The target is the toxin YhaV from Enterobacterales.

Target sequence: MNWLMVSTSILMMKSATKTEKMDFPTWLNGWTIYAHPCFIDQYNALVARVEDLKHRFPDPIVFQKKKETMVLAHLLKSIANITHEPRASVYRPGDSIGKAYTDWSRAKFGGGRYRLFFRYSLESKIIVIAWVNDEGSLRTCGSKTDAYKIFGKMLDEGNPPDDWLSLLQACQNDGKEHL

Starting minibinder sequence: MTEEEEKELKKILDEIFEAYENGEINEKTKKYFSKKLEKLEKDPEVLKSSLYKFVKFAFDRFFDF

Predicted structure:
Amino acid sequence: MNWLMVSTSILMMKSATKTEKMDFPTWLNGWTIYAHPCFIDQYNALVARVEDLKHRFPDPIVFQKKKETMVLAHLLKSIANITHEPRASVYRPGDSIGKAYTDWSRAKFGGGRYRLFFRYSLESKIIVIAWVNDEGSLRTCGSKTDAYKIFGKMLDEGNPPDDWLSLLQACQNDGKEHL
Amino acid sequence: MTEEEEKELKKILDEIFEAYENGEINEKTKKYFSKKLEKLEKDPEVLKSSLYKFVKFAFDRFFDF
């Protein structure tokens, strides 16, 4: 349960008639798309910030140029593009994450500053989105951290898990809270 | 939903992303997308679809001002 990023304000805003966030799993272009809690926390925080920015900067010229607005737009586009062909060679990181982690793919966006890490199963027609690097890892390549090194360390620690069944189970929520 | 409705939703999604990339978040594009979505929203099967929910989410975030 990742309750640190969920706010009561988001729940109160749901009484408005608008779609507050895209729920996972979702379906696009014949693929079922799950999100790992690592990504869901980032996604929920990003959506909440964009809604705050829209409220604070109602001029669309100003709003559309805010960093987080641009990140969300490119993130959504990247997710849609992955579903066209997740096997595309453009998504292959080679050994960059680590030699043990060859089943992971990544989509680059935001002028190459961001990497969205995902896996897929052809047999099940499932895509799992696990993580995107954040602002701290967007600094120049000479900075302290590389997105591939960070994600590799997350995998070393088992969050997200590298095992496919464990990964998918983590995405299917805690399962027991209301059933 | 029909094949035609699905194709139209996919086209709208591509157009939303293109309009964003081109800096075309304004009243003209808001009205254009709103009108196309209103036509599709008449079909209850569209409203239930994951594709519509994805398209509507993108529209609401960037064009509903």

All structures and binding effects described here come from computation, not from measurement.

## Candidate 1

Problem: In the binder's loops, Gly23 only grazes target Gln64, and Asp64 makes a backbone hydrogen bond to target Lys54. What does G23T/D64E do?

Solution: The pair is predicted to strengthen binding and becomes the running best. Thr23 packs against target Gln64, Glu64 keeps the backbone bond, and binder Ile25 and Arg61 each gain a contact. Either mutation could be responsible.

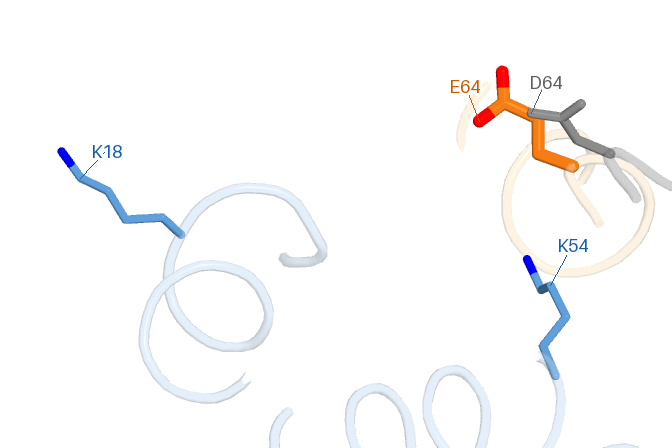
D64E near target Lys18 and Lys54, with the old side chain gray, the new one orange and target residues blue. Throughout, dashed lines are the polar contacts of just the one model drawn; only those that persist from model to model count as bonds in the text.

## Candidate 2

Problem: Binder loop residue Ile25 rests against target Gln64 and hydrogen-bonds to it through the backbone. How does I25L fare?

Solution: Predicted affinity increases, and Leu25 is carried forward. It keeps both interactions, while binder Phe62 loses contact with target Leu76. Leucine's branching may suit the loop better, but the contacts do not explain the gain.

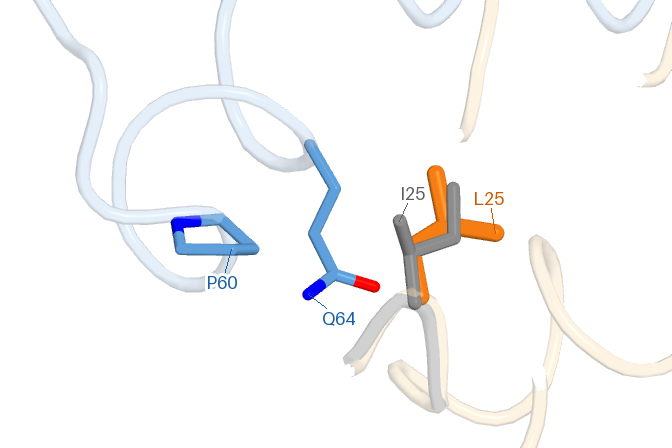
I25L beside target Pro60 and Gln64.

## Candidate 3

Problem: Binder Glu64 holds a backbone hydrogen bond to target Lys54. What happens when E64D restores the shorter side chain?

Solution: Predicted affinity decreases sharply, so Glu64 stays. Asp64 hardly reaches target Lys54, although binder Phe62 regains target Leu76. Aspartate made the backbone bond in the starting design, so the longer glutamate may help position the tail in this particular background.

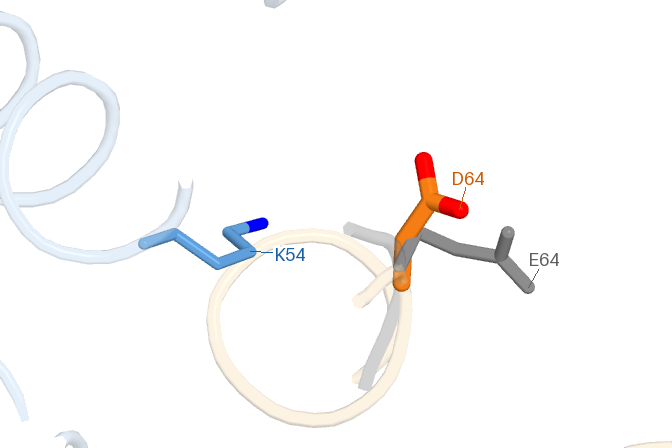
E64D beside target Lys54.

## Candidate 4

Problem: On the binder's first helix, Phe17 packs against target Leu76 and Lys77. Tyr20 contacts target Gln64, Met70 and Ala73, hydrogen-bonding to the backbone of the first two. Leu51, on the last helix, skims target Trp27 and Leu28. What follows from F17M/Y20I/L51V?

Solution: The set is predicted to weaken binding greatly and is dropped. Met17 keeps its partners and Val51 meets target Leu28, but Ile20 retains only target Ala73. Losing tyrosine's reach and hydroxyl is a plausible cause, though not an isolated one.

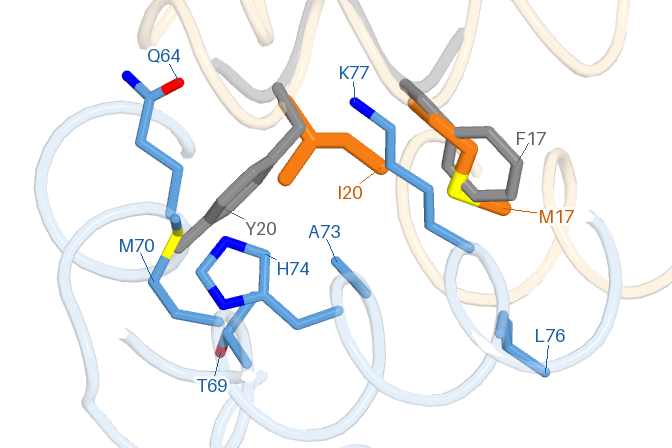
Y20I and F17M near target Gln64, Met70, Ala73, Leu76 and Lys77.

## Candidate 5

Problem: Binder Glu21 hydrogen-bonds to target His74, Leu51 has little contact, and Asp60 makes a backbone bond to target Lys54. Does E21D/L51E/D60G help or hurt?

Solution: Predicted affinity decreases, leaving the running best unchanged. Both bonds survive, Asp21 adds a salt bridge to target Lys77, and Glu51 meets target Trp27. These contacts do not account for the loss; glycine may destabilize the last helix.

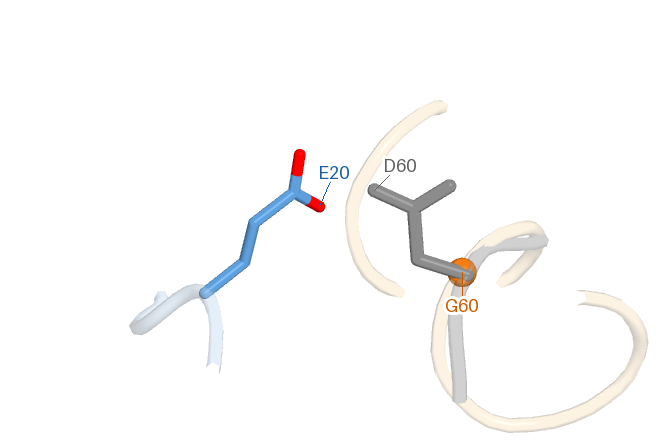
D60G near target Glu20.

## Candidate 6

Problem: In the binder, Thr23 packs against target Gln64, Glu24 bonds to that residue through the backbone, and Phe54, on the last helix, contacts target Met22, Leu28 and Leu76. What is the effect of T23G/E24M/F54Y?

Solution: This combination is predicted to strengthen binding and becomes the running best. Gly23 gives up its packing, while Met24 keeps the backbone bond. Tyr54 retains the hydrophobic partners, adds target Ile79 and hydrogen-bonds to the backbone of target Leu76. Binder Glu21 trades target His74 for a salt bridge with target Lys77. A ring with a polar tip seems suited to position 54, but the three mutations share the credit.

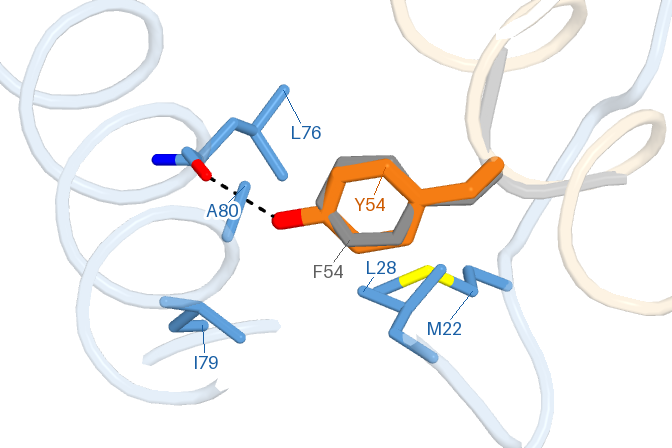
F54Y among target Met22, Leu28, Leu76, Ile79 and Ala80.

## Candidate 7

Problem: Binder Leu13 brushes target Ala80. Arg61, on the last helix, forms a salt bridge with target Glu51, hydrogen-bonds to target Thr19 and Lys54, and packs against target Glu20 and Leu72, though it lies near the like charges of target Lys18 and Lys54. How does L13H/R61L fare?

Solution: Predicted affinity decreases steeply, and the pair is discarded. No reliable binding arrangement emerges. Leucine cannot form arginine's salt bridge, and His13 may also disturb the binder's own packing.

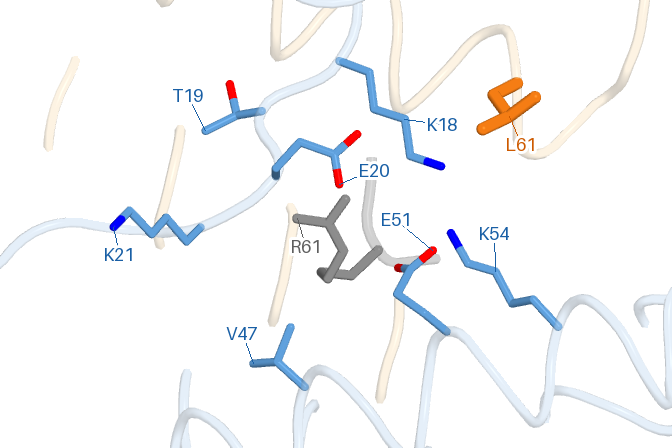
R61L overlaid on the earlier pose, near target Thr19, Glu20, Glu51 and Lys54.

## Candidate 8

Problem: Binder Leu13 is peripheral, Tyr54 sits against target Met22, Leu28, Leu76 and Ile79, and Phe57, one turn along, contacts target Thr19, Lys21, Met22, Tyr43, Val47 and Leu76. What does L13M/Y54I/F57Y do?

Solution: It is predicted to weaken binding greatly and is not kept. The binder's placement becomes uncertain, so new contacts cannot be read. Altering two neighboring rings may disrupt the interface's hydrophobic center.

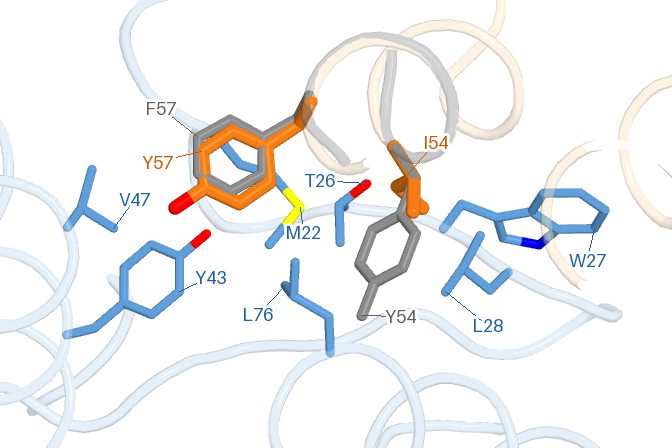
F57Y and Y54I overlaid on the earlier pose, near target Met22, Leu28, Tyr43, Val47 and Leu76.

## Candidate 9

Problem: Binder Tyr20 packs against target Gln64, Thr69, Met70 and Ala73, with hydrogen bonds to the backbone of Gln64 and Met70. How does Y20W compare?

Solution: Predicted affinity decreases, so Tyr20 remains. Trp20 touches target Met70, Ala73 and His74 but makes neither hydrogen bond. Isoleucine also lost these bonds, suggesting that the site favors tyrosine's hydroxyl over hydrophobic bulk alone.

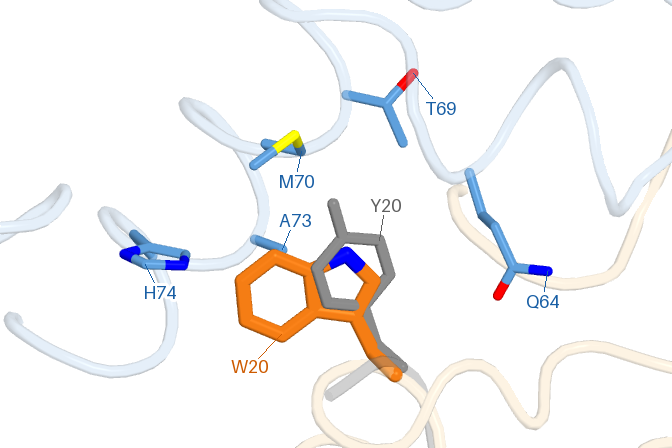
Y20W near target Gln64, Thr69, Met70, Ala73 and His74.

## Candidate 10

Problem: Ser50, on the binder's last helix, lies against target Trp27. What comes of S50R?

Solution: The mutation is predicted to weaken binding substantially and is set aside. Arg50 spreads across target Pro25, Thr26 and Trp27, while binder Asp60 loses target Lys18. Despite the wider contact, a long charged side chain with no salt bridge may be costly to accommodate here.

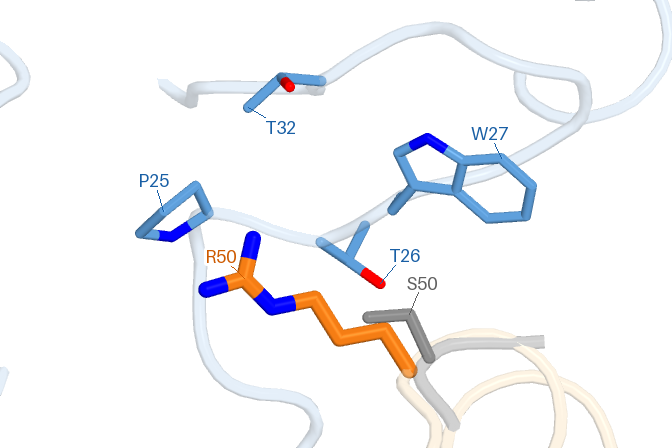
S50R near target Pro25, Thr26, Trp27 and Thr32.

## Candidate 11

Problem: Phe62, near the end of the binder's last helix, packs against target Thr69, Ala73 and Leu76. What does F62W change?

Solution: Predicted affinity decreases sharply, and Phe62 is retained. Trp62 loses target Thr69, and binder Phe57 loses target Thr19. The larger ring probably fits poorly against the target helix and shifts its neighbors.

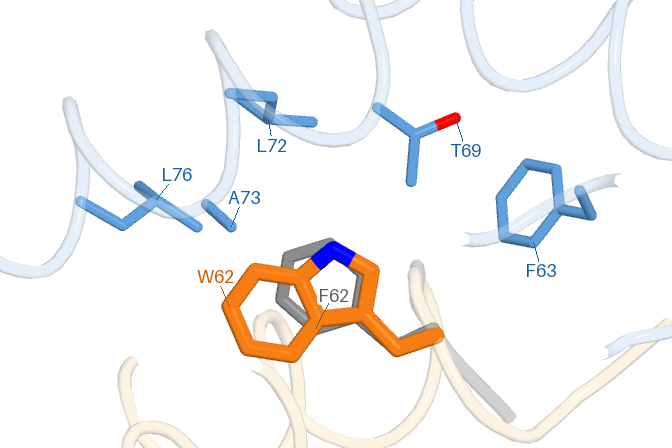
F62W near target Thr69, Leu72, Ala73 and Leu76.

## Candidate 12

Problem: Binder Tyr54 hydrogen-bonds to the backbone of target Leu76, while Arg61 links target Thr19, Glu20, Glu51, Lys54 and Leu72. What is the result of Y54F/R61K?

Solution: The pair is predicted to weaken binding and is not adopted. Phe54 lacks the hydrogen bond and touches target Ala80 instead of Ile79. Lys61 keeps the salt bridge but loses target Thr19 and Glu20. Each conservative mutation removes a hydrogen bond, so either may contribute.

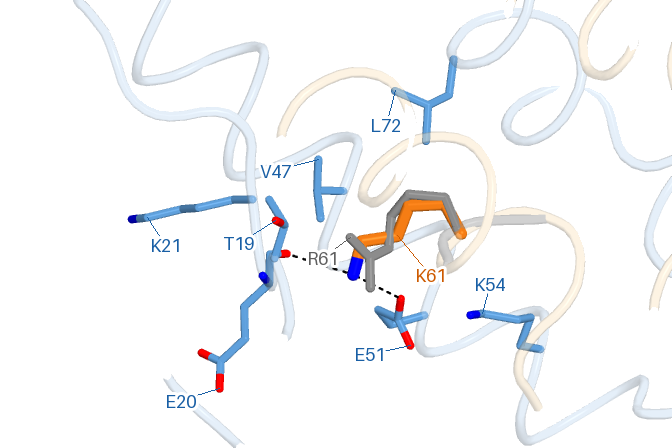
R61K near target Thr19, Glu20, Glu51, Lys54 and Leu72.

## Candidate 13

Problem: Binder Leu13 grazes target Ala80, Phe17 covers target Leu76 and Lys77, and Leu25 contacts target Phe63 and Gln64. How does L13F/F17P/L25N fare?

Solution: Predicted affinity decreases greatly, and the running best stands. The model finds no dependable placement for the binder. Proline could kink the first helix, and asparagine removes hydrophobic surface from the loop, but their effects cannot be separated from that of Phe13.

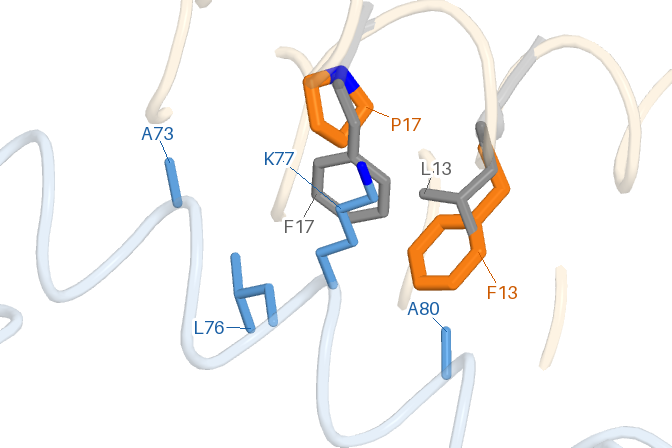
F17P and L13F overlaid on the earlier pose, near target Ala73, Leu76, Lys77 and Ala80.

## Candidate 14

Problem: Glu21, on the binder's first helix, packs against target Lys77 and forms a salt bridge with it. What happens with E21Y?

Solution: This mutation is predicted to weaken binding severely, so Glu21 stays. No trustworthy complex is modelled. Tyrosine removes the complementary charge and may be too bulky here.

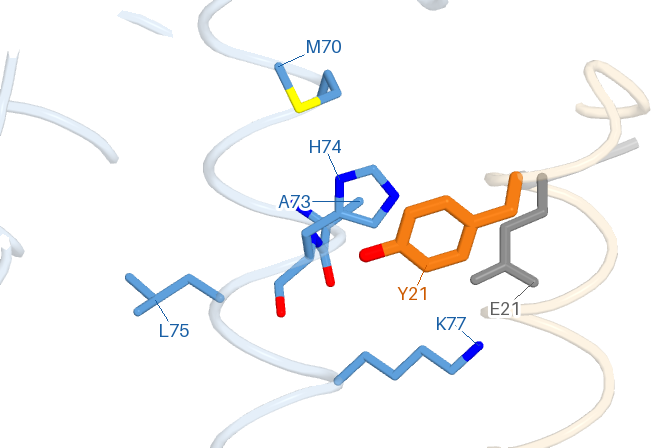
E21Y overlaid on the earlier pose, near target Met70, Ala73, His74 and Lys77.

## Candidate 15

Problem: Binder Phe57 nestles among target Thr19, Lys21, Met22, Tyr43, Val47 and Leu76. What does F57Y do on its own?

Solution: Predicted affinity decreases, and Phe57 is kept. Tyr57 gains a hydrogen bond to target Tyr43 but loses target Val47, perhaps because the hydroxyl displaces the ring. The loss is smaller than in candidate 8, suggesting that the other mutations there added to the cost.

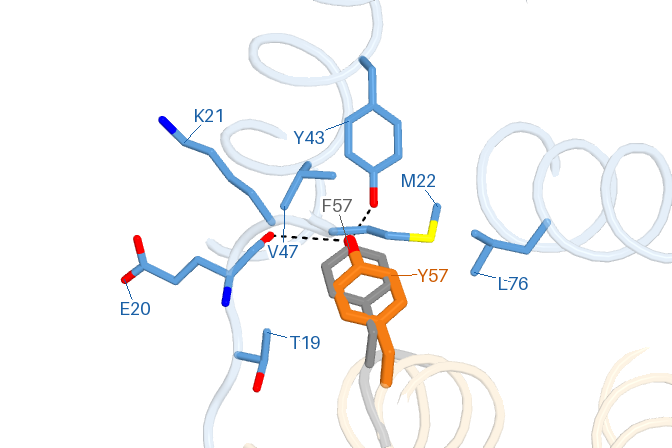
F57Y among target Thr19, Lys21, Met22, Tyr43, Val47 and Leu76.

## Candidate 16

Problem: Binder Leu51 skims target Trp27 and Leu28, and Phe62 rests on target Thr69, Ala73 and Leu76. What follows from L51F/F62W?

Solution: Together they are predicted to weaken binding greatly, and neither is kept. The binding arrangement is unresolved. F62W alone was already very costly, so little can be concluded about Phe51.

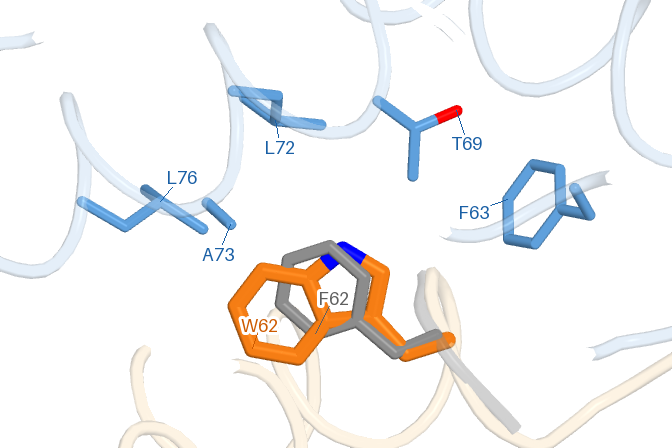
F62W overlaid on the earlier pose, near target Thr69, Leu72, Ala73 and Leu76.

## Candidate 17

Problem: Binder Phe57 occupies the site around target Met22, Tyr43 and Val47, while Glu64 packs against target Lys18 and makes a backbone bond to target Lys54. How does F57W/E64P compare?

Solution: Predicted affinity decreases steeply, and the pair is dropped. The binder cannot be placed with confidence. Tryptophan may overfill the site, while proline removes a charge and constrains the tail; either could be responsible.

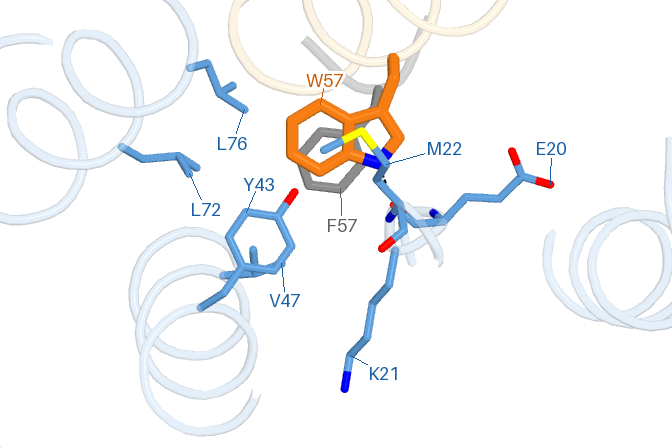
F57W overlaid on the earlier pose, near target Met22, Tyr43, Val47 and Leu76.

## What the target wants

The overall best is candidate 6, which differs from the start by E24M/I25L/F54Y/D64E. Its predicted affinity is much higher, and its interface is modelled with confidence.

Final sequence: MTEEEEKELKKILDEIFEAYENGMLNEKTKKYFSKKLEKLEKDPEVLKSSLYKYVKFAFDRFFEF

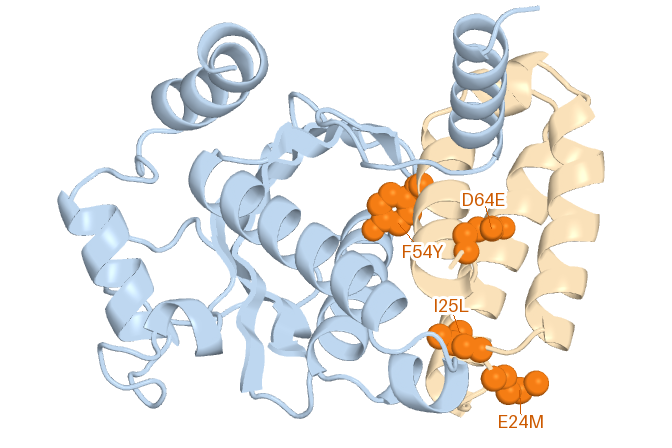
The final complex, with the target pale blue, the binder pale orange and side chains that differ from the start as orange spheres.

The predictions favor an aromatic center of binder Phe17, Tyr54, Phe57 and Phe62, all gathered around target Leu76. Phenylalanine is preferred to tyrosine at 57 and to tryptophan at 62. Tyrosine is favored where its hydroxyl can reach the target's backbone: at binder position 20 and, on less direct evidence, at 54.

Around this center, the predictions favor binder Glu21 opposite target Lys77, Arg61 opposite target Glu51, and Glu64 near target Lys18 and Lys54. Leucine suits binder position 25, against target Phe63 and Gln64, and the small Ser50 suits the spot beside target Trp27.

The predictions argue against tryptophan at binder positions 20 and 62, tyrosine at 21 and 57, arginine at 50 and aspartate at 64. Prolines and the loss of charge at 61 also look risky, though they were tested only alongside other mutations. An added contact or hydrogen bond does not by itself raise predicted affinity against this target.